# Reshaping a minibinder against a HIT family protein

The target, a HIT family protein: MATIFTKIINGEIPGTFVYQDDVCVAFLDVSPMTEGHTMVVPREEISHWIDADQDLLDHLMAVARQIGRAQQEALDCERIGLLVVGYEVPHLHIHVLPTNSMDDFDISDRAPMQTPEQLAGPAEKIRRALERKS

The starting design, a 91-residue minibinder: MYIKNRYELLDYMFESIEEYEEKGESLETEEEIEEFMNSPDKKEEFKEYLLENADIDEEFLDIFEEDFEPLMKQLMFYLKKKRRRRRRRRR

Backbone model:
Amino acid sequence: MATIFTKIINGEIPGTFVYQDDVCVAFLDVSPMTEGHTMVVPREEISHWIDADQDLLDHLMAVARQIGRAQQEALDCERIGLLVVGYEVPHLHIHVLPTNSMDDFDISDRAPMQTPEQLAGPAEKIRRALERKS
Amino acid sequence: MYIKNRYELLDYMFESIEEYEEKGESLETEEEIEEFMNSPDKKEEFKEYLLENADIDEEFLDIFEEDFEPLMKQLMFYLKKKRRRRRRRRR
């Protein structure tokens, strides 16, 4: 029984991707907490992050750092926040958040669902920043 | 099924549109998809279908109402892309 994130990874449900490799993907949250809110998600379905192999966690964190650097270059933010929660979708995902204050970490204060067109701008900015660093 | 967050709702809606087409709603062409999206009555019928076939948490119902229209736009965008790919393969 595939999680919704696996369905997104497999192309069964649309996603706005900014990064992909053999181990994981990164795509924008459809109800962002901040502009450019990105999730780094392993292709392997692991429910709780503390159950993941150390090598996988190391890789996910390295990708999250790359995403965060791209966000900080491309978007107006002071700091990059990280959250790992897991109560909504039982598939490990690291939230990588452009932030400017503690108020940006309010999980209950999200934008309404964004259309593909609304997500395209932030995604392109992040992709361009990622390309400049590689 | 019981729905209590946006991701469960997203999953449910994408699964449900395929079943909804099989019950007689034609969404085979971009024109048909546009007509569906521009019809408040047809969208309301689909919303009622969704509510009848899943239990949506009371605390989430207000969010479902707020997110319904953006979700429909995502769903229709996806269907249009899927239909374009099917027509190209038939060549």
């Amino acid at each position: 029984m595939a999680t919704i994130f696996t369905k997104i990874i497999n192309g069964e449900i649309p996603g706005t991707f900014v990064y992909q490799d053999d181990v994981c993907v990164a795509f924008l949250d459809v109800s962002p907490m901040t502009e450019g809110h990105t999730m780094v998600v392993p292709r392997e379905e692991i429910s709780h992050w503390i159950d993941a192999d150390q090598d996988l966690l190391d890789h996910l964190m390295a990708v999250a750092r790359q995403i965060g650097r791209a966000q900080q270059e491309a978007l107006d933010c002071e700091r990059i926040g990280l959250l790992v929660v897991g109560y909504e979708v039982p598939h490990l995902h690291i939230h990588v958040l452009p932030t400017n204050s503690m108020d940006d970490f309010d999980i209950s204060d999200r934008a309404p669902m964004q259309t593909p067109e609304q997500l395209a701008g932030p995604a392109e900015k992040i992709r361009r920043a990622l390309e400049r660093k590689s | 099924m019981y729905i209590k967050n946006r991701y469960e709702l997203l999953d449910y809606m994408f699964e449900s549109i395929e079943e909804y087409e099989e019950k007689g709603e034609s969404l085979e062409t971009e024109e048909e998809i546009e007509e569906f999206m521009n019809s408040p009555d047809k969208k309301e019928e689909f919303k009622e279908y969704l509510l009848e076939n899943a239990d949506i948490d009371e605390e989430f119902l207000d969010i479902f109402e707020e997110d319904f229209e953006p979700l429909m736009k995502q769903l229709m965008f996806y269907l249009k892309k899927k239909r374009r790919r099917r027509r190209r393969r038939r060549r």

The target's site includes helical residues Ile4, Phe5 and Lys7, loops at Gly11–Pro14, Asp29–Ser31 and Glu88–Val89, and the stretch from Arg110 to Glu117. Every structure and binding outcome here comes from prediction, with nothing measured.

Each trial mutates the best design so far, called the parent sequence. Mutated positions always belong to the binder. The starting design cannot be placed reliably on the target.

## Tyr7→Met

What happens when Tyr7, in the binder's first helix and without known contacts, trades its ring for methionine's flexible chain?

Computed binding goes down, and Tyr7 stays. The mutant also lacks a reliable placement, so contacts cannot explain the difference.

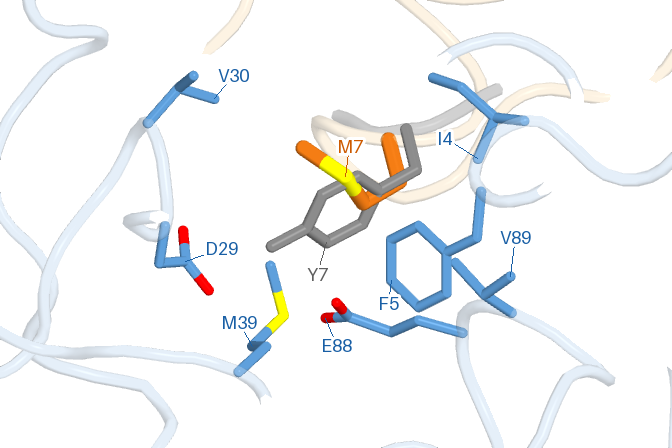
Tyr7→Met with target Ile4, Phe5, Asp29, Val30 and Val89, showing the old side chain in gray, the new in orange and target residues in blue. Dashes in these pictures mark polar contacts in a single prediction; a bond that most other predictions lack is treated as absent in the text.

## Lys73→Arg and Gln74→His

Neither of these neighbors in the fourth helix has an established partner. How does the design fare with arginine and histidine?

The pair brings a predicted gain and enters the parent sequence. The binder now has a defined position: Arg73 rests against target Thr115 and forms a salt bridge with Glu117, while His74 touches Met113 and Pro116 and hydrogen-bonds to the Gln114 backbone. Charge pairing and a flat, polar ring plausibly suit this stretch, though the trial cannot separate their contributions.

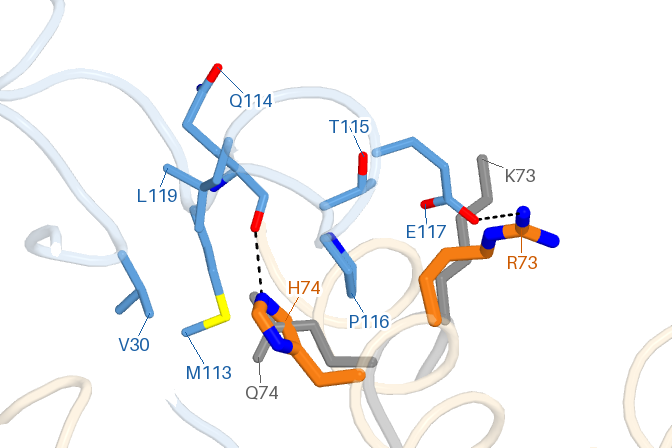
Lys73→Arg and Gln74→His with target Met113, Gln114, Thr115, Pro116 and Glu117.

## Ile17→Leu, Glu22→Asp and Arg73→Phe

Ile17 and Glu22, in the first helix, make no lasting target contact, while Arg73 meets target Thr115 and Glu117. What comes of two conservative swaps and an aromatic ring?

They are predicted to destabilize the complex and are dropped. The binder's placement becomes uncertain. Phenylalanine cannot form the salt bridge, a likely cost, but the other mutations may contribute.

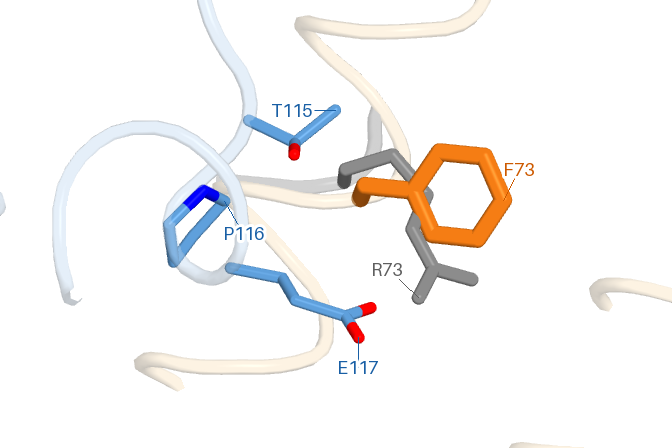
Arg73→Phe with target Thr115, Pro116 and Glu117.

## Glu8→Asn, Pro70→Glu and His74→Val

Glu8, in the first helix, has no regular partner. Pro70, in the fourth, touches target Met113 and Thr115, and His74 meets Met113, Gln114 and Pro116. What if all three change?

The result is a predicted loss, leaving the parent sequence unchanged. No dependable binding mode remains. Valine lacks a hydrogen-bonding side chain, and glutamate could bring charge beside the nonpolar Met113, but neither effect is isolated.

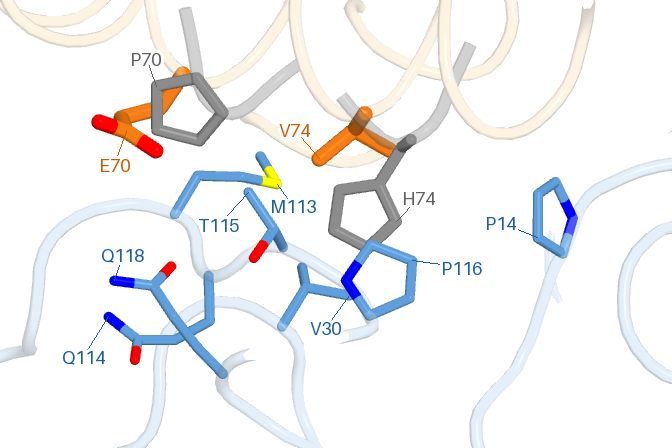
Pro70→Glu and His74→Val with target Met113, Gln114, Thr115 and Pro116.

## Glu66→Gly

Glu66, in the fourth helix, leans against target Pro112. Does removing its side chain matter?

Computed binding is about level, and Glu66 is retained. Gly66 loses the contact. Elsewhere, binder Arg6 exchanges its Ser31 hydrogen bond and Met113 contact for salt bridges with target Asp29 and Glu88 and a contact with Val30, while binder Tyr7 leaves Val89. The Pro112 contact may be minor, or the rearrangement may compensate.

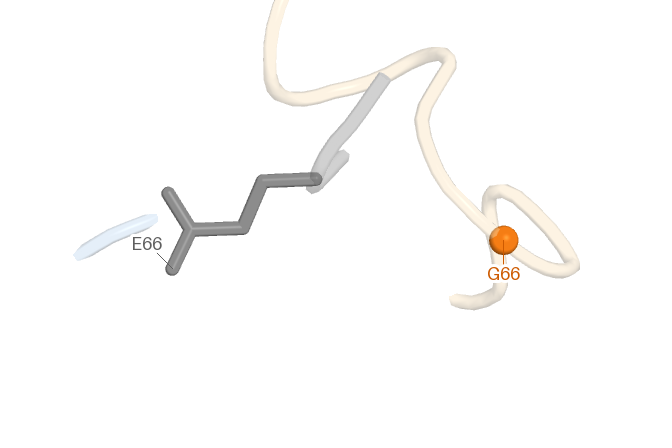
Glu66→Gly with the old binder overlaid on the new pose and no target residue close enough to draw.

## His74→Tyr

His74 lies against target Met113 and Pro116 and hydrogen-bonds to the Gln114 backbone. How does a larger ring do here?

Computed binding drops, so histidine stays. Tyr74 touches target Pro14, Thr115 and Pro116 and hydrogen-bonds to the Pro14 backbone, but gives up Met113 and Gln114. Binder Tyr7 gains Met39, while Arg6 loses Met113 and Arg73 loses its salt bridge. The longer side chain seems to reach new partners at the expense of the existing fit.

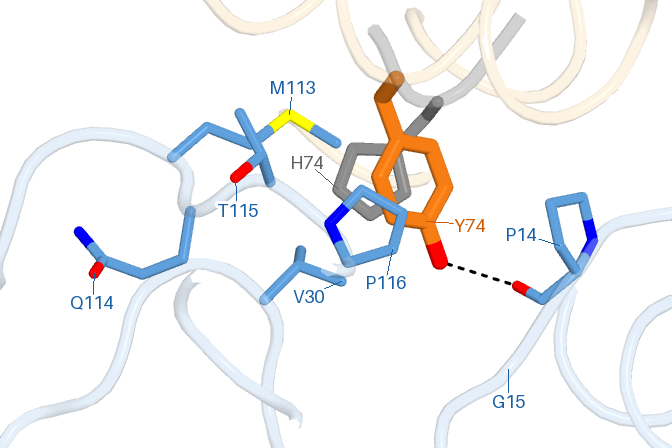
His74→Tyr with target Pro14, Met113, Gln114, Thr115 and Pro116.

## His74→Asn

What about asparagine, which is smaller and has no ring, in the same spot beside target Met113, Gln114 and Pro116?

This mutation is predicted to destabilize the complex and is set aside. Asn74 keeps the hydrogen bond to Gln114, but the contacts with Met113 and Pro116 disappear, as does binder Arg73's salt bridge. The hydrogen bond alone appears insufficient. Histidine probably suits the position because it combines that bond with a compact ring.

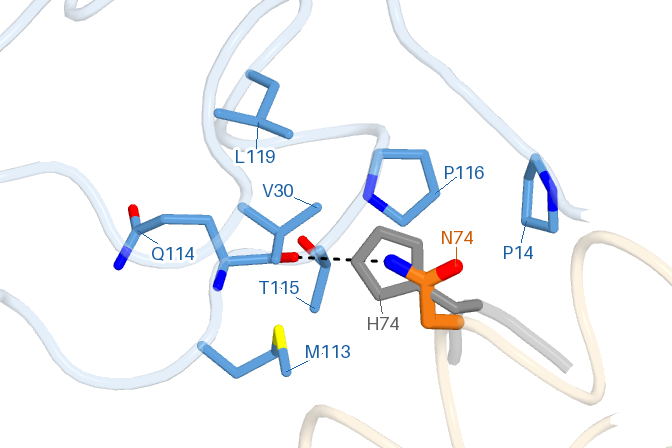
His74→Asn with target Met113, Gln114, Thr115 and Pro116.

## Asn5→Arg

Asn5, in the loop before the first helix, touches target Glu88. What does a positive charge do near this acid?

Computed binding hardly moves, and the parent sequence keeps Asn5. Arg5 finds no lasting partner, and binder Lys4 touches Glu88 instead. Among other shifts, binder Tyr7 gains target Ile8 but loses its hydrogen bond to Asp29. Placing opposite charges nearby does not guarantee a salt bridge.

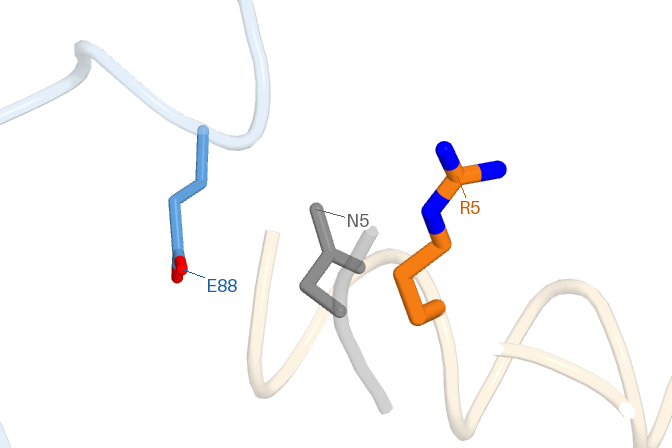
Asn5→Arg with target Glu88.

## Leu71→Asp

Leu71, in the fourth helix, sits against target Met113. How does the design respond to a short acidic side chain?

It suffers a large predicted loss, and the mutation is discarded. The binder no longer settles in a clear position. Aspartate probably pays to shed water beside methionine without gaining a charged partner, and it may also disturb the binder's own fold.

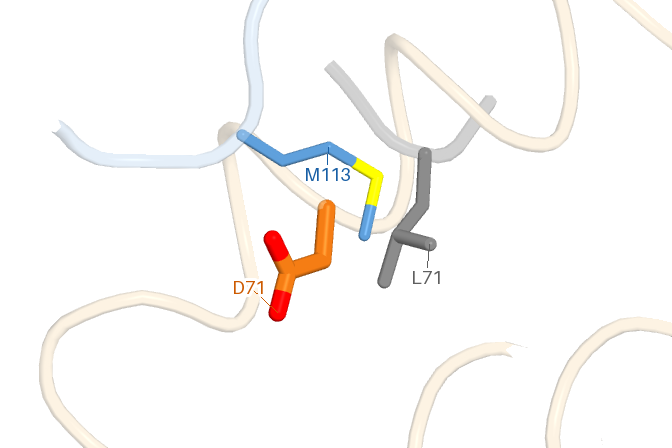
Leu71→Asp with target Met113.

## Arg73→Asn

Arg73 runs along target Thr115 to pair with Glu117. What follows when it becomes short and neutral?

Computed binding falls, and Arg73 remains. The mutant's placement is unreliable. As a single mutation, this supports a role for arginine itself, probably through reach and positive charge, which neither asparagine nor the earlier phenylalanine can match.

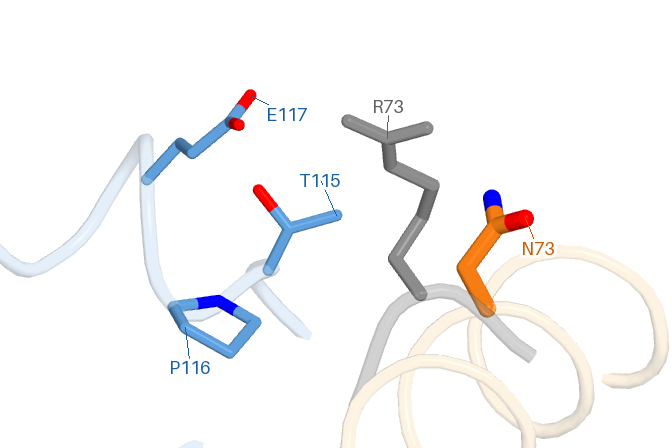
Arg73→Asn with target Thr115, Pro116 and Glu117.

## Arg6→Tyr and His74→Asn

Arg6, in the first helix, hydrogen-bonds to target Ser31 and touches Met113, but lies near the similarly charged Arg110. His74 meets Met113, Gln114 and Pro116. What does changing both do?

The combination gives a predicted loss and is not kept. It yields no trustworthy pose. Since His74→Asn is unfavorable alone, tyrosine's own effect is unresolved.

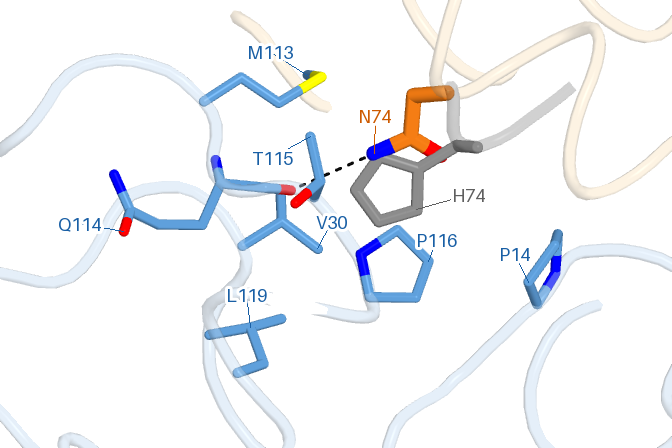
His74→Asn with target Met113, Gln114, Thr115 and Pro116.

## Arg6→Met

Arg6 contacts target Ser31 and Met113, with Arg110's positive charge close by. How does a long, uncharged side chain compare?

Methionine is predicted to destabilize the complex, so Arg6 stays. The binder again cannot be placed with confidence. Arginine's polar interactions, including the Ser31 hydrogen bond, may outweigh any repulsion from Arg110.

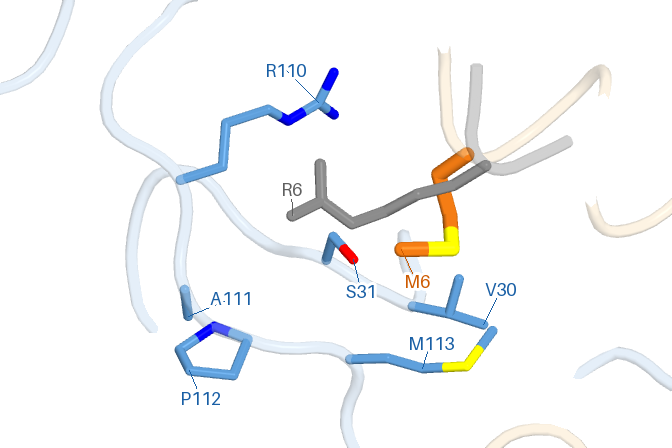
Arg6→Met with target Ser31, Arg110 and Met113.

## Lys4→Arg

Lys4, in the binder's opening loop, has no consistent target contact. Does swapping one positive residue for another register?

Computed binding goes up, and Arg4 joins the parent sequence. It has no steady partner either, although binder Tyr7 gains target Met39 and loses Val30. These contacts offer no clear explanation.

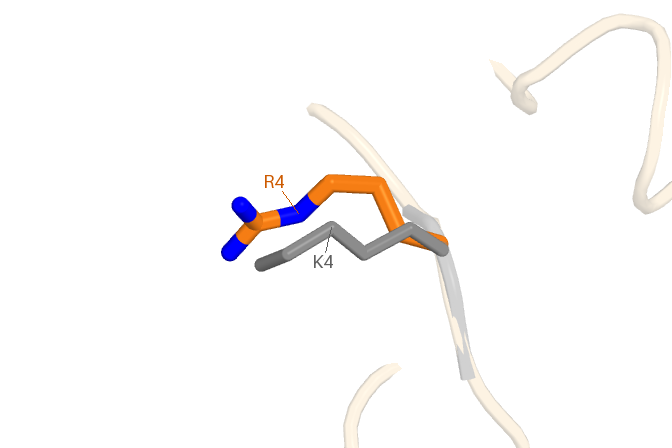
Lys4→Arg, with no target residue near enough to draw.

## Pro70→Ala, Phe77→Ala and Lys81→Met

Along the fourth helix, Pro70 touches target Met113, Phe77 lies against Pro116 and Glu117, and Lys81 has no regular partner. What happens with two alanines and a methionine?

Together they deliver a large predicted gain, and all are carried forward. Ala70 keeps the Met113 contact, Ala77 meets target Pro14, and Met81 spreads across Gly11, Glu12, Ile13 and Pro14. Binder Tyr7 regains Val30 and hydrogen-bonds to its backbone. Tyr7 also leaves Met39, Leu10 leaves Ile4, and binder Phe14 leaves target Pro14.

Alanine favors a helix more than proline does, less bulk at 77 may let the helix settle differently, and methionine suits the nonpolar Ile13 and Pro14. Any of these could contribute, so the credit belongs to the group.

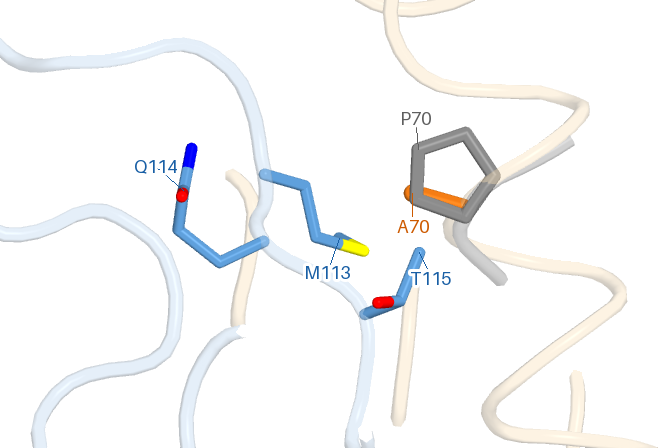
Pro70→Ala with target Met113, Gln114 and Thr115.

## Tyr7→Val, Tyr78→Phe and Arg85→His

Tyr7 touches target Ile4, Phe5, Asp29, Val30 and Val89, hydrogen-bonding to Asp29 and the Val30 backbone. In the fourth helix, Tyr78 covers Ile13 and Pro14, and Arg85 hydrogen-bonds to the Gly11 backbone. What is the effect of trimming all three?

Computed binding goes down sharply, and the parent sequence stands. Val7 retains only Ile4 and Val89, His85 loses its contact, and Phe78 extends across Gly11–Pro14. Neighboring contacts shift too. Losing Tyr7's ring and hydrogen bonds is a plausible cause, consistent with the earlier Tyr7→Met result, but these mutations are not tested separately.

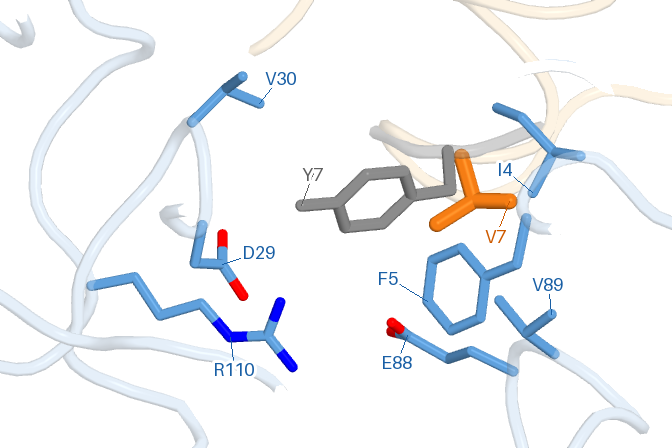
Tyr7→Val with target Ile4, Phe5, Asp29, Val30 and Val89.

## Ala54→Gly

Ala54 sits in a binder loop with no lasting target contact. Does deleting its methyl group make a difference?

The mutation is predicted to stabilize the complex and is kept. Gly54 gains no steady partner, so contacts do not explain the result. Glycine might let the loop turn more comfortably.

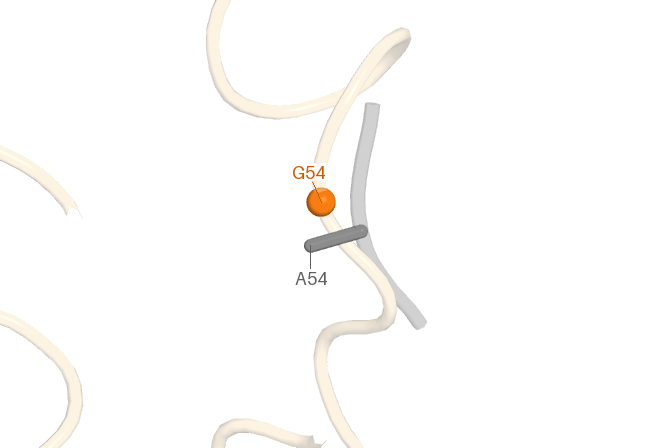
Ala54→Gly, with no target residue within drawing range.

## The resulting design

The best design overall is: MYIRNRYELLDYMFESIEEYEEKGESLETEEEIEEFMNSPDKKEEFKEYLLENGDIDEEFLDIFEEDFEALMRHLMAYLKMKRRRRRRRRR

It carries Lys4→Arg, Ala54→Gly, Pro70→Ala, Lys73→Arg, Gln74→His, Phe77→Ala and Lys81→Met. It shows a large predicted gain over the start, and its interface is modelled with confidence.

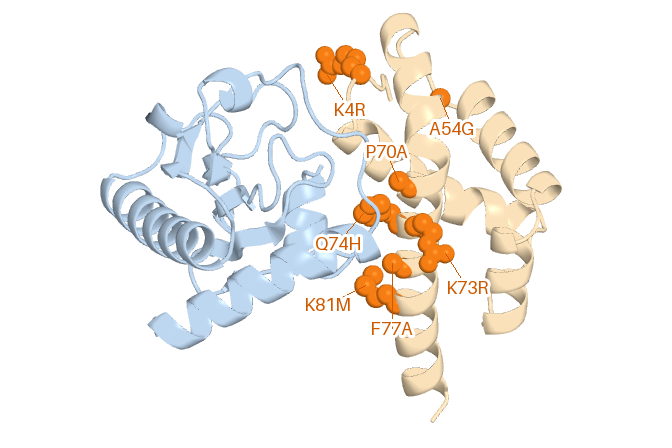
The whole final complex, with the target in pale blue, the binder in pale orange and side chains that differ from the start as orange spheres.

## What this target wants

The predictions favor a binder whose first and fourth helices share the interface. On the fourth, they favor nonpolar Leu71 against target Met113, a long positive Arg73 reaching Glu117, and His74, whose compact ring touches Met113 and Pro116 while hydrogen-bonding to the Gln114 backbone. Small residues at 70 and 77 and methionine at 81 are favored as a set, with Ala77, Tyr78 and Met81 covering the target's Ile13–Pro14 patch.

On the first helix, the predictions favor Arg6 for target Ser31, and Tyr7 for its ring contacts and hydrogen bonds around Asp29 and Val30. Binder Leu10 and Phe14 add nonpolar contacts, and Asp11 and Glu15 pair with target Lys7, though none of these is tested by mutation. Arg4 and Gly54 are favored without a clear contact explanation.

The predictions argue against an acid at 71, a neutral residue at 73, tyrosine or asparagine at 74, and replacements that strip hydrogen-bonding groups from positions 6 and 7.